Client: My target is succinate dehydrogenase from Paracoccaceae, possibly just one domain of it, and my binder is a nanobody.

Target: MRALVSIVALTGLCACQMSAPLQQSAEEAARGQAKTVVNTVVESKMPGLNAAPVTDCIIDNASMNEVFTIAKAAVTGIDDSTVSTVMDIAKRPDTVTCIAKNKLGLN

Starting nanobody: QVQLVESGGGLVQAGGSLRLSCTASGRLSPSHLVAWFRQAPGKERDRVSAIIVGPPLTWYHDSVKGRFTISRDNAKNTVYLQMNSLKPEDTAVYYCAAIDILGALDPSPYYYWGQGTQVTVSS

Co-folded model of the target and the binder:
Amino acid sequence: MRALVSIVALTGLCACQMSAPLQQSAEEAARGQAKTVVNTVVESKMPGLNAAPVTDCIIDNASMNEVFTIAKAAVTGIDDSTVSTVMDIAKRPDTVTCIAKNKLGLN
Amino acid sequence: QVQLVESGGGLVQAGGSLRLSCTASGRLSPSHLVAWFRQAPGKERDRVSAIIVGPPLTWYHDSVKGRFTISRDNAKNTVYLQMNSLKPEDTAVYYCAAIDILGALDPSPYYYWGQGTQVTVSS
Repeated sequence: MRALVSIVALTGLCACQMSAPLQQSAEEAARGQAKTVVNTVVESKMPGLNAAPVTDCIIDNASMNEVFTIAKAAVTGIDDSTVSTVMDIAKRPDTVTCIAKNKLGLN
Repeated sequence: QVQLVESGGGLVQAGGSLRLSCTASGRLSPSHLVAWFRQAPGKERDRVSAIIVGPPLTWYHDSVKGRFTISRDNAKNTVYLQMNSLKPEDTAVYYCAAIDILGALDPSPYYYWGQGTQVTVSS
């Protein structure tokens, strides 16, 4: 009798319940990288401008998929599609409202 | 090169009303903000009210809340300031100004200014 049963039991342990804490950590890391990319895009349009207030509004109004797409540009490089994605988010009514309230003193 | 023209100023007794108009020479994008400023003699220019062309945001200085109402007609490229219950301290030159809020993402940076319209409130 030789036990070959141990191999099947190990495949079941990797499945499912580890995704939520890892996804939250990945989302936080992606937001940090996306902020760096968005700051670079904003500063390239207006050298010497403090980009941080505008960046926060853009990231806060991006979908999680858009955050990951933007964050990837920190590794792959910023191209025209990255700039287009950032500008599309910036043009959203909620993003424009955020910028006006928080950075132009229109509370 | 957008140009702004104010109209509707004049002389009015305290407690009266005026409506100011600010007309832009071209279409303002939804990310534009239009503000009314006023400058009394010997004072600095102060922001009185503001409106965004696209999203429904309005803003009022505390000194005019409940008395002044800002509105827009985007088809006419026009912003209005309805001024009710006017007081002598509302006497000033009123200026319309516009800025692209997304100007931080673009080298187009600052308020475009109209020439001003005088409002005089007699006691």

How does it sit?

Consultant: The structures and binding effects here are model predictions, so experiments might show otherwise. Numbering runs sequentially along each chain, with no antibody scheme.

The nanobody covers a largely helical patch. Its Ser31, Ile52, Pro55 and Ile101 gather around target Val96, while its Leu33, Ala50, Leu57 and Trp59 meet target Leu106. In CDR3, Leu102 rests against target Ala90 and Lys91. Framework Arg47 hydrogen-bonds to the backbone of target Leu104 and Gly105.

Client: Explain what the nanobody mutation Leu105→Gly does to binding.

Consultant: It is predicted to enhance binding. This CDR3 leucine lies against target Val54, whereas glycine only grazes target Lys45. The contacts don't explain the gain, though a more flexible loop may settle more easily. This becomes the best design so far.

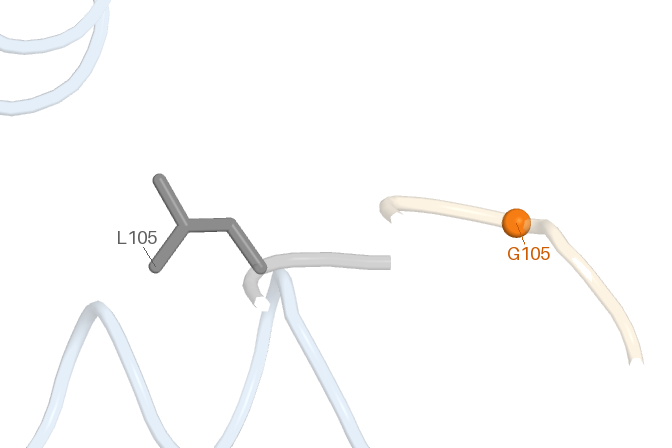
Leu105→Gly, with the old binder overlaid on the new pose, the old side chain gray and the new residue orange; target residues, blue in close-ups, are too distant to appear. Each close-up shows one of several predicted models, with close polar atoms joined by dashes; the discussion ignores those that don't recur across predictions.

Client: Building on that, describe the consequence of Ser29→Leu/Ile52→Leu/Ile101→Val/Ala104→Gly.

Consultant: Improvement, as modelled. In CDR3, Val101 keeps target Ile99 and Ala100 and adds a backbone hydrogen bond to target Lys103, while Gly104 brushes target Met46 and Pro47. Leu52 in CDR2 still meets target Val96 and Ala100, and position 29 stays out of contact. Smaller CDR3 residues may let the backbone approach, but no mutation can be credited alone. All four carry forward.

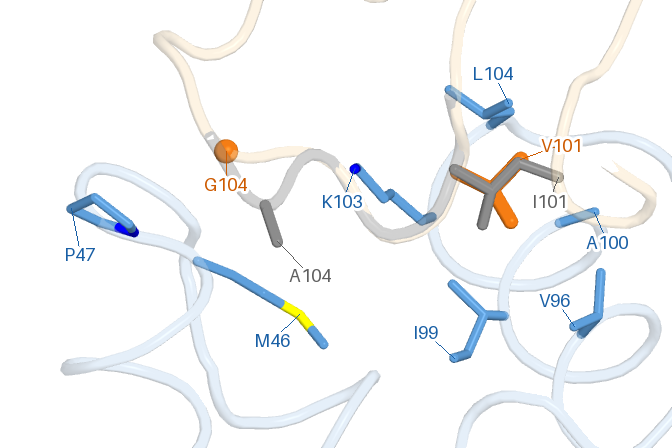
Ile101→Val and Ala104→Gly among target Met46, Pro47, Ile99, Ala100 and Lys103.

Client: Would it bind better or worse after Pro107→Asp?

Consultant: Neither, it should be similar in the predictions. This CDR3 position has no lasting target contact as either residue, so the charge probably faces solvent. Proline stays.

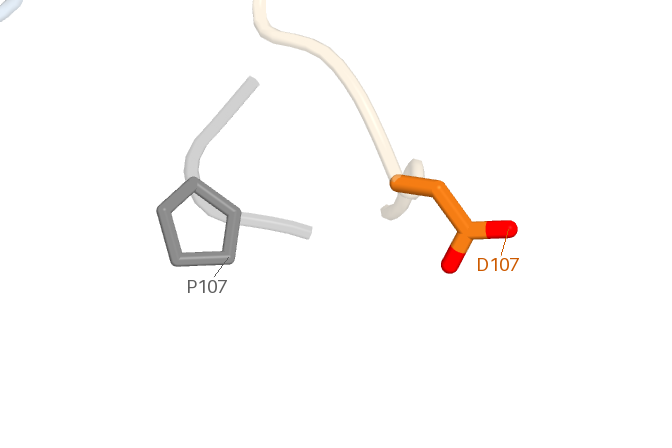
Pro107→Asp, with the old binder overlaid on the new pose and no target residue near enough to draw.

Client: What's the effect of Leu102→Asp?

Consultant: Negative, and strongly so, by prediction. The leucine nestles against target Met46, Ala90 and Lys91, but with aspartate no reliable pose emerges. Burying a charge on that mostly greasy surface is probably too costly, even near a lysine. Leucine stays.

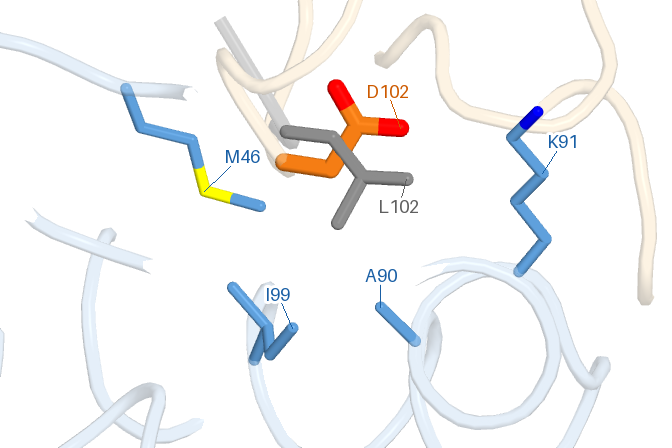
Leu102→Asp overlaid on the earlier pose, beside target Met46, Ala90, Lys91 and Ile99.

Client: Explain what Leu102→Val does.

Consultant: It leaves predicted binding about unchanged. Valine still reaches target Met46 and Ala90, though not Lys91, and binder Val101 loses target Ala100. Hydrophobic character seems to matter more here than exact length. The mutation is not kept.

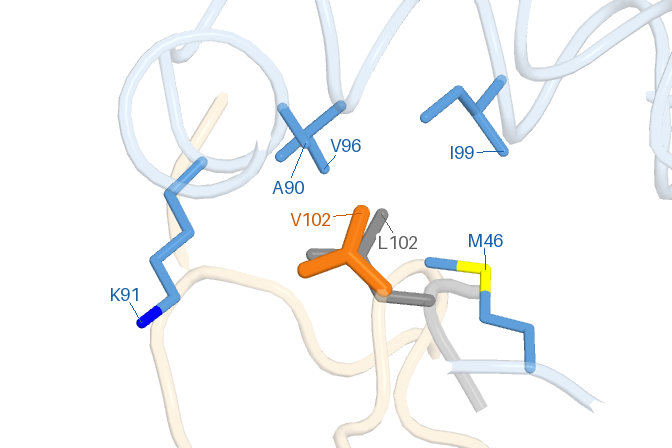
Leu102→Val near target Met46, Ala90, Lys91 and Ile99.

Client: Describe Leu33→Ile/Leu52→Gly/Leu57→Pro.

Consultant: Decline, a steep one in the model. Gly52 gives up target Val96 and Ala100, and binder Ser31 and Pro55 lose Val96 too. In CDR2, Pro57 trades target Lys101 for Thr97, while in CDR1, Ile33 moves from target Leu106 to Ala100 and Leu104. Uncovering Val96 is a plausible cause, and none of this is kept.

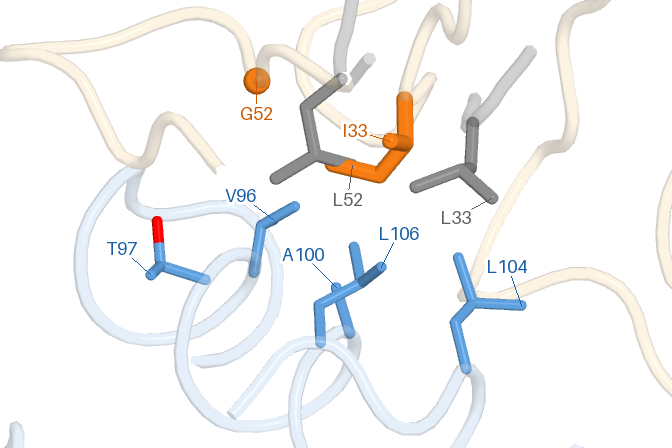
Leu33→Ile and Leu52→Gly near target Val96, Ala100, Leu104 and Leu106.

Client: Better or worse after Ser31→Asp/Leu33→Ile/Leu57→Pro/Gly105→Ala?

Consultant: Much worse, the prediction says. Asp31 puts a charge against hydrophobic target Val96. Ile33 shifts to target Ala100, Lys103 and Leu104, Pro57 touches target Lys101 and Leu106, and Ala105 skims target Gly48 and Leu49. Binder Arg47 loses its bond to target Gly105, and binder Pro55 leaves target Pro93. Proline may distort CDR2, but the blame can't be separated. The mutant is dropped.

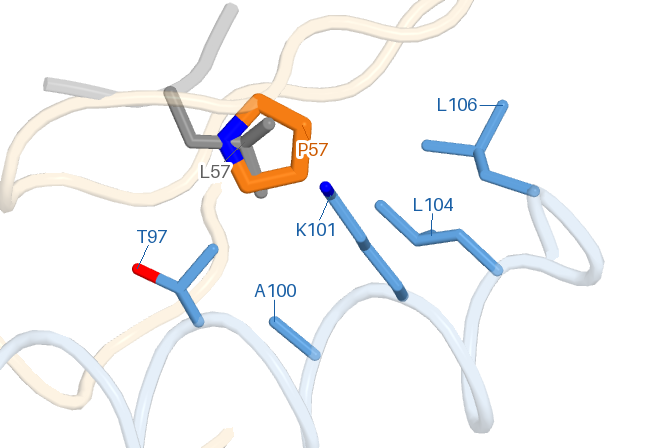
Leu57→Pro beside target Thr97, Ala100, Lys101 and Leu106.

Client: What's the effect of Leu33→Asn/Ile99→Pro/Leu102→Tyr/Pro109→Ile?

Consultant: Sharply negative, as computed, with no trustworthy pose. Asparagine replaces a hydrophobic partner of target Leu106, and tyrosine brings a hydroxyl to the patch around target Met46. Proline at binder position 99, near target Leu104, could bend the base of CDR3, while position 109 has no contact to lose. The culprit is unclear, and all are discarded.

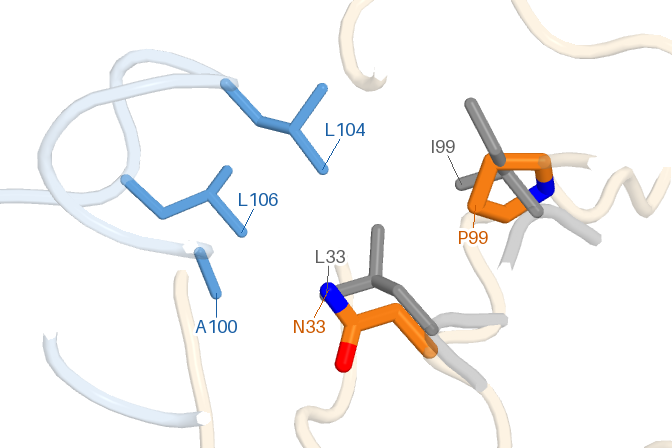
Leu33→Asn and Ile99→Pro overlaid on the earlier pose, near target Ala100, Leu104 and Leu106.

Client: Explain what Ser31→Arg/Leu52→Phe/Asp100→Trp/Gly104→Tyr does.

Consultant: It severely impairs predicted binding, and the model cannot place the nanobody with confidence. Every replacement is bulkier. Ser31 and Leu52 already lie against target Val96, and Gly104 is close to target Met46 and Pro47, so crowding seems likely. Asp100 has no stable contact to lose. Nothing carries forward.

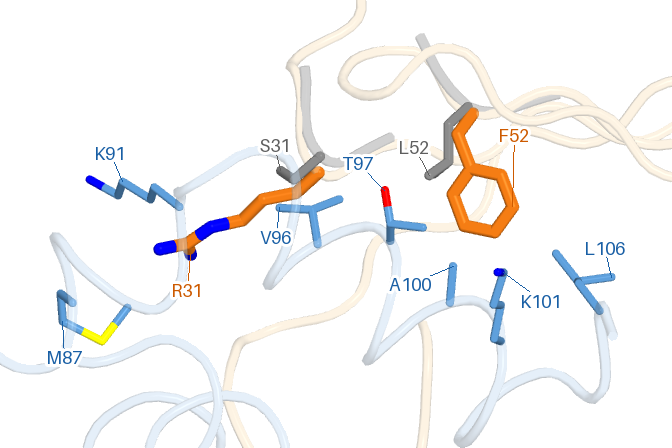
Leu52→Phe and Ser31→Arg overlaid on the earlier pose, near target Lys91, Val96, Thr97 and Ala100.

Client: Describe Ser31→Tyr/Leu33→Tyr/Leu52→Gly.

Consultant: Decline, predicted to be large. Tyr31 adds target Lys91, Tyr33 adds target Ala100, and binder Tyr110 picks up target Leu49. But Gly52 again abandons target Val96 and Ala100, and new contacts around the edge apparently can't make up for a central gap. The best design so far stands.

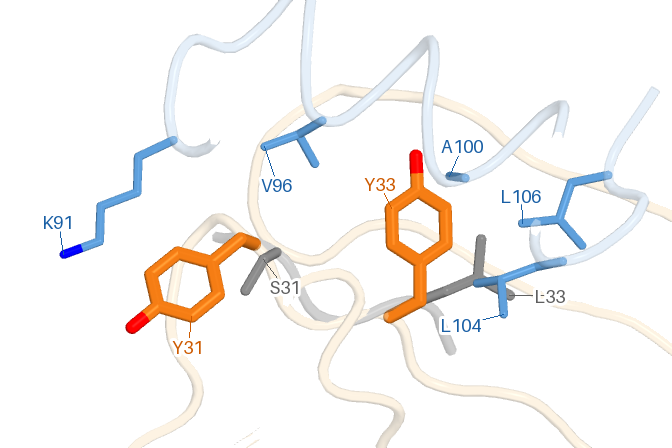
Leu33→Tyr and Ser31→Tyr beside target Lys91, Val96, Ala100 and Leu106.

Client: Better or worse after Leu33→Ile/Leu102→Phe/Gly103→Ser?

Consultant: Better, according to the model. Phe102 keeps leucine's partners and also reaches target Ile99, plausibly filling that hydrophobic patch more fully. Ser103 makes a backbone hydrogen bond to target Lys103, which glycine only brushes. Ile33 leaves target Leu106 for Ala100, Lys103 and Leu104. Binder Arg47 and Ala50 also settle against Leu104, giving up target Gly105 and Leu106 respectively.

Ile33 appears in two much poorer mutants as well, so its companions evidently matter. These three mutations together form the new best design so far.

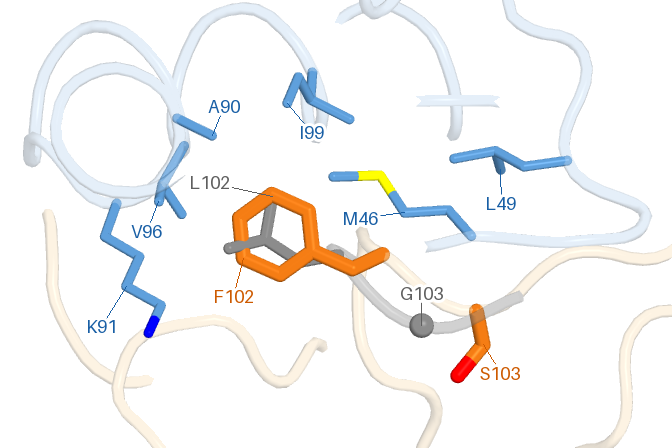
Leu102→Phe and Gly103→Ser near target Met46, Leu49, Ala90, Lys91 and Ile99.

Client: What's the effect of Pro30→Leu/Gly104→Lys/Gly105→Arg?

Consultant: Negative, in the prediction. Position 30 only skims target Val96 either way. Lys104 leans on target Gly48, Arg105 grazes target Gly48, Asn50 and Lys103, and binder Phe102 loses target Lys91. Long, positive side chains may suit this turn less well than flexible glycines, especially near a target lysine. They are not kept.

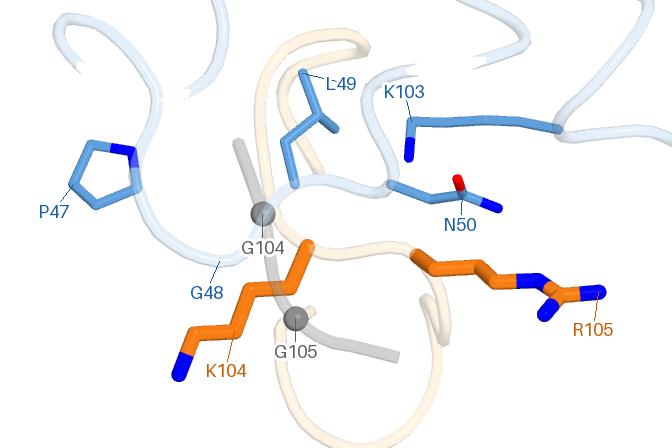
Gly104→Lys and Gly105→Arg beside target Pro47, Gly48, Leu49, Asn50 and Lys103.

Client: Explain what Pro30→Ile/Pro55→Gln/Val101→Ile/Gly105→Leu does.

Consultant: It is expected to impair binding greatly. Ile101 adds target Val96, but Gln55 in CDR2 loses it, keeping only target Pro93. Ile30 makes glancing contacts, Leu105 makes no lasting ones, and binder Phe102 loses target Lys91. Restoring Leu105 undoes an earlier gain, which probably contributes. The mutant is set aside.

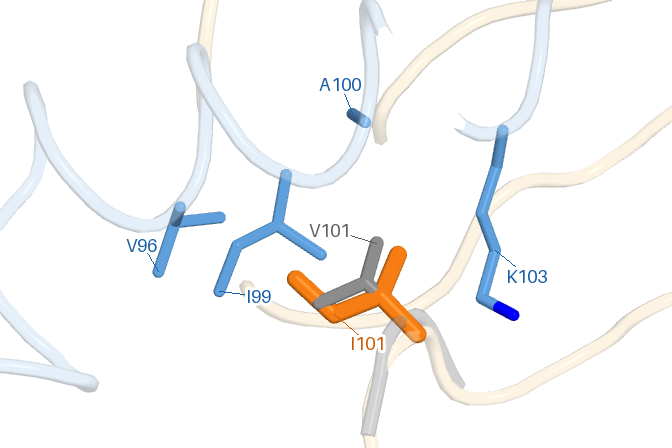
Val101→Ile among target Val96, Ile99, Ala100 and Lys103.

Client: Describe Ser31→Ile/Leu57→Tyr/Gly104→Arg.

Consultant: Decline, as modelled, despite new hydrogen bonds. Tyr57 bonds to the backbone of target Gly105 and Asn107, and Arg104 to that of target Gly48. However, position 57 loses target Ala100 and Leu106, binder Trp59 also leaves Leu106, and Ile31 has only a light hold on target Val96. Exposed hydrogen bonds compete with water and may not repay the lost packing. Nothing is kept.

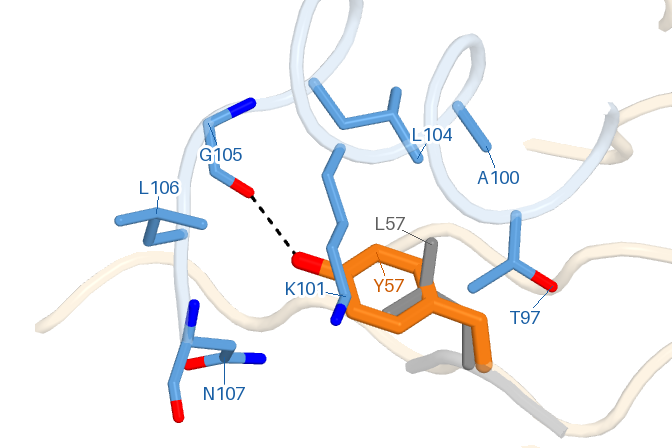
Leu57→Tyr near target Lys101, Leu104, Gly105, Leu106 and Asn107.

Client: Better or worse after Ser31→Gly/Leu52→Phe/Asp100→Glu?

Consultant: Far worse, the model suggests, with no dependable pose. Gly31 removes a side chain touching target Val96, and Glu100 lengthens one that only brushes target Lys103. Both Phe52 mutants lose their pose, hinting that the ring is too large for the space by target Val96 and Ala100, though neither isolates it. The mutant is dropped.

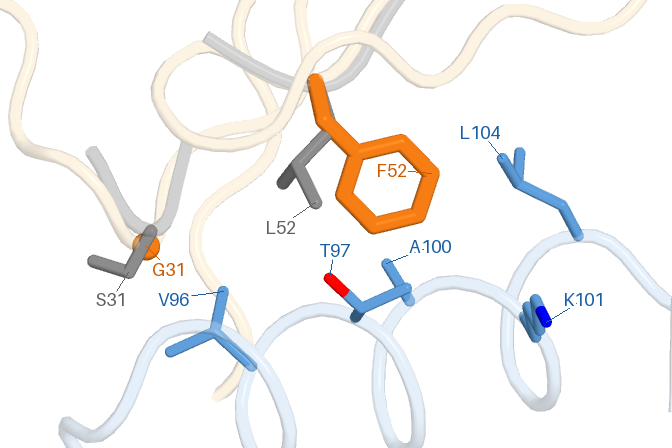
Leu52→Phe and Ser31→Gly overlaid on the earlier pose, near target Val96, Thr97 and Ala100.

Client: What's the effect of Val53→Trp/Pro56→Asp/Pro107→Asp?

Consultant: Neutral, by prediction. These CDR2 and CDR3 positions stay off the target before and after, which probably explains why bulk and charge are tolerated. The design stays as it is.

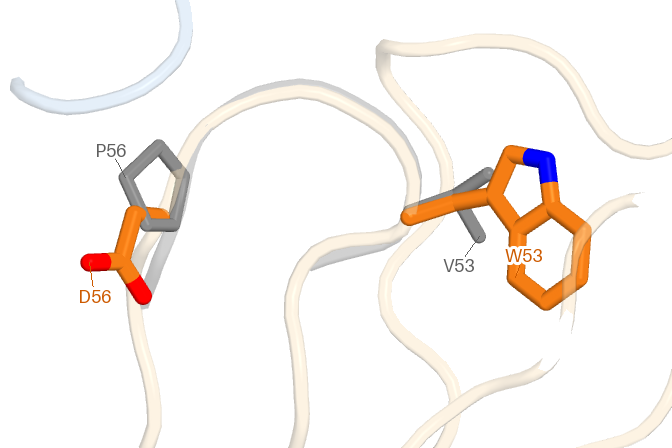
Val53→Trp and Pro56→Asp, with no target residue close enough to show.

Client: Explain what Ile33→Thr/Leu57→Val/Ser103→Gly does.

Consultant: It impairs computed binding. Thr33 retains only target Leu104, and Val57 swaps target Ala100, Lys101 and Leu106 for Thr97. Binder Arg47 and Ala50 no longer nestle against Leu104. Gly103 keeps the backbone bond to target Lys103, so that bond doesn't require serine. Thinner hydrophobic packing is the likelier cause, and the mutations are not kept.

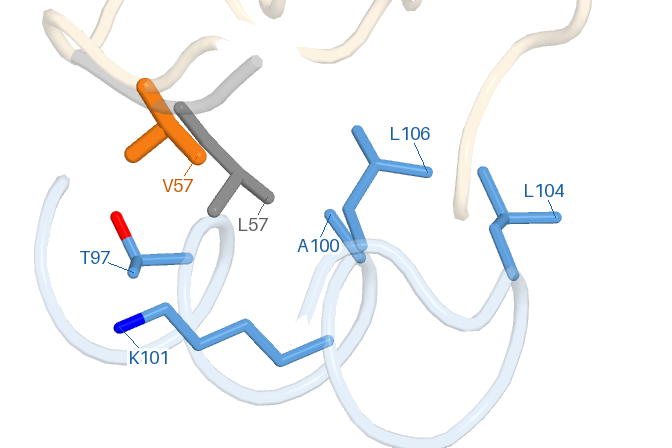
Leu57→Val near target Thr97, Ala100, Lys101 and Leu106.

Client: Which design comes out best overall?

Consultant: The one carrying Ser29→Leu/Leu33→Ile/Ile52→Leu/Ile101→Val/Leu102→Phe/Gly103→Ser/Ala104→Gly/Leu105→Gly. It is predicted to bind far better than the start, with a confidently modelled interface.

Final nanobody: QVQLVESGGGLVQAGGSLRLSCTASGRLLPSHIVAWFRQAPGKERDRVSAILVGPPLTWYHDSVKGRFTISRDNAKNTVYLQMNSLKPEDTAVYYCAAIDVFSGGDPSPYYYWGQGTQVTVSS

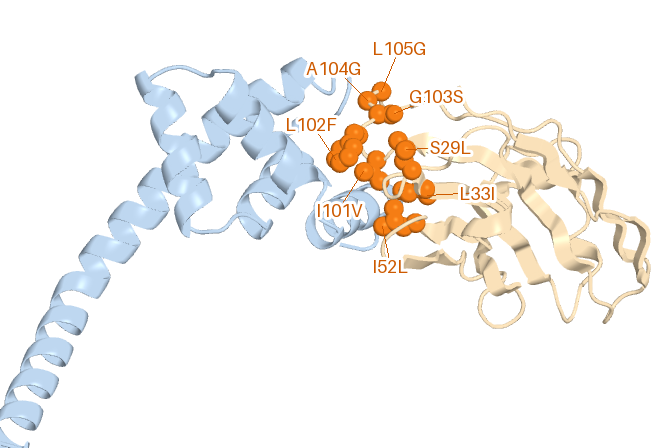
The whole final complex, with the target pale blue, the binder pale orange and side chains that differ from the start as orange spheres.

Client: So what does this target want from a binder?

Consultant: The predictions favor close hydrophobic cover of target Val96, Ile99, Ala100, Leu104 and Leu106. On the binder, that means medium aliphatic side chains at 33, 52 and 57 and valine at 101, supported by Ser31, Arg47, Ala50, Pro55 and Trp59. Position 102 needs a hydrophobic residue facing target Met46 and Ala90, with phenylalanine in the best combination. The neighboring CDR3 backbone should reach target Lys103, followed by glycines at binder positions 104 and 105.

The predictions argue against aspartate at binder position 102 and leucine at 105. Less certainly, since these come only with other mutations, they disfavor glycine or phenylalanine at 52, proline at 57, replacing Ser31, and long side chains at 104. Binder positions 53, 56 and 107 tolerate the changes tried but show no gain.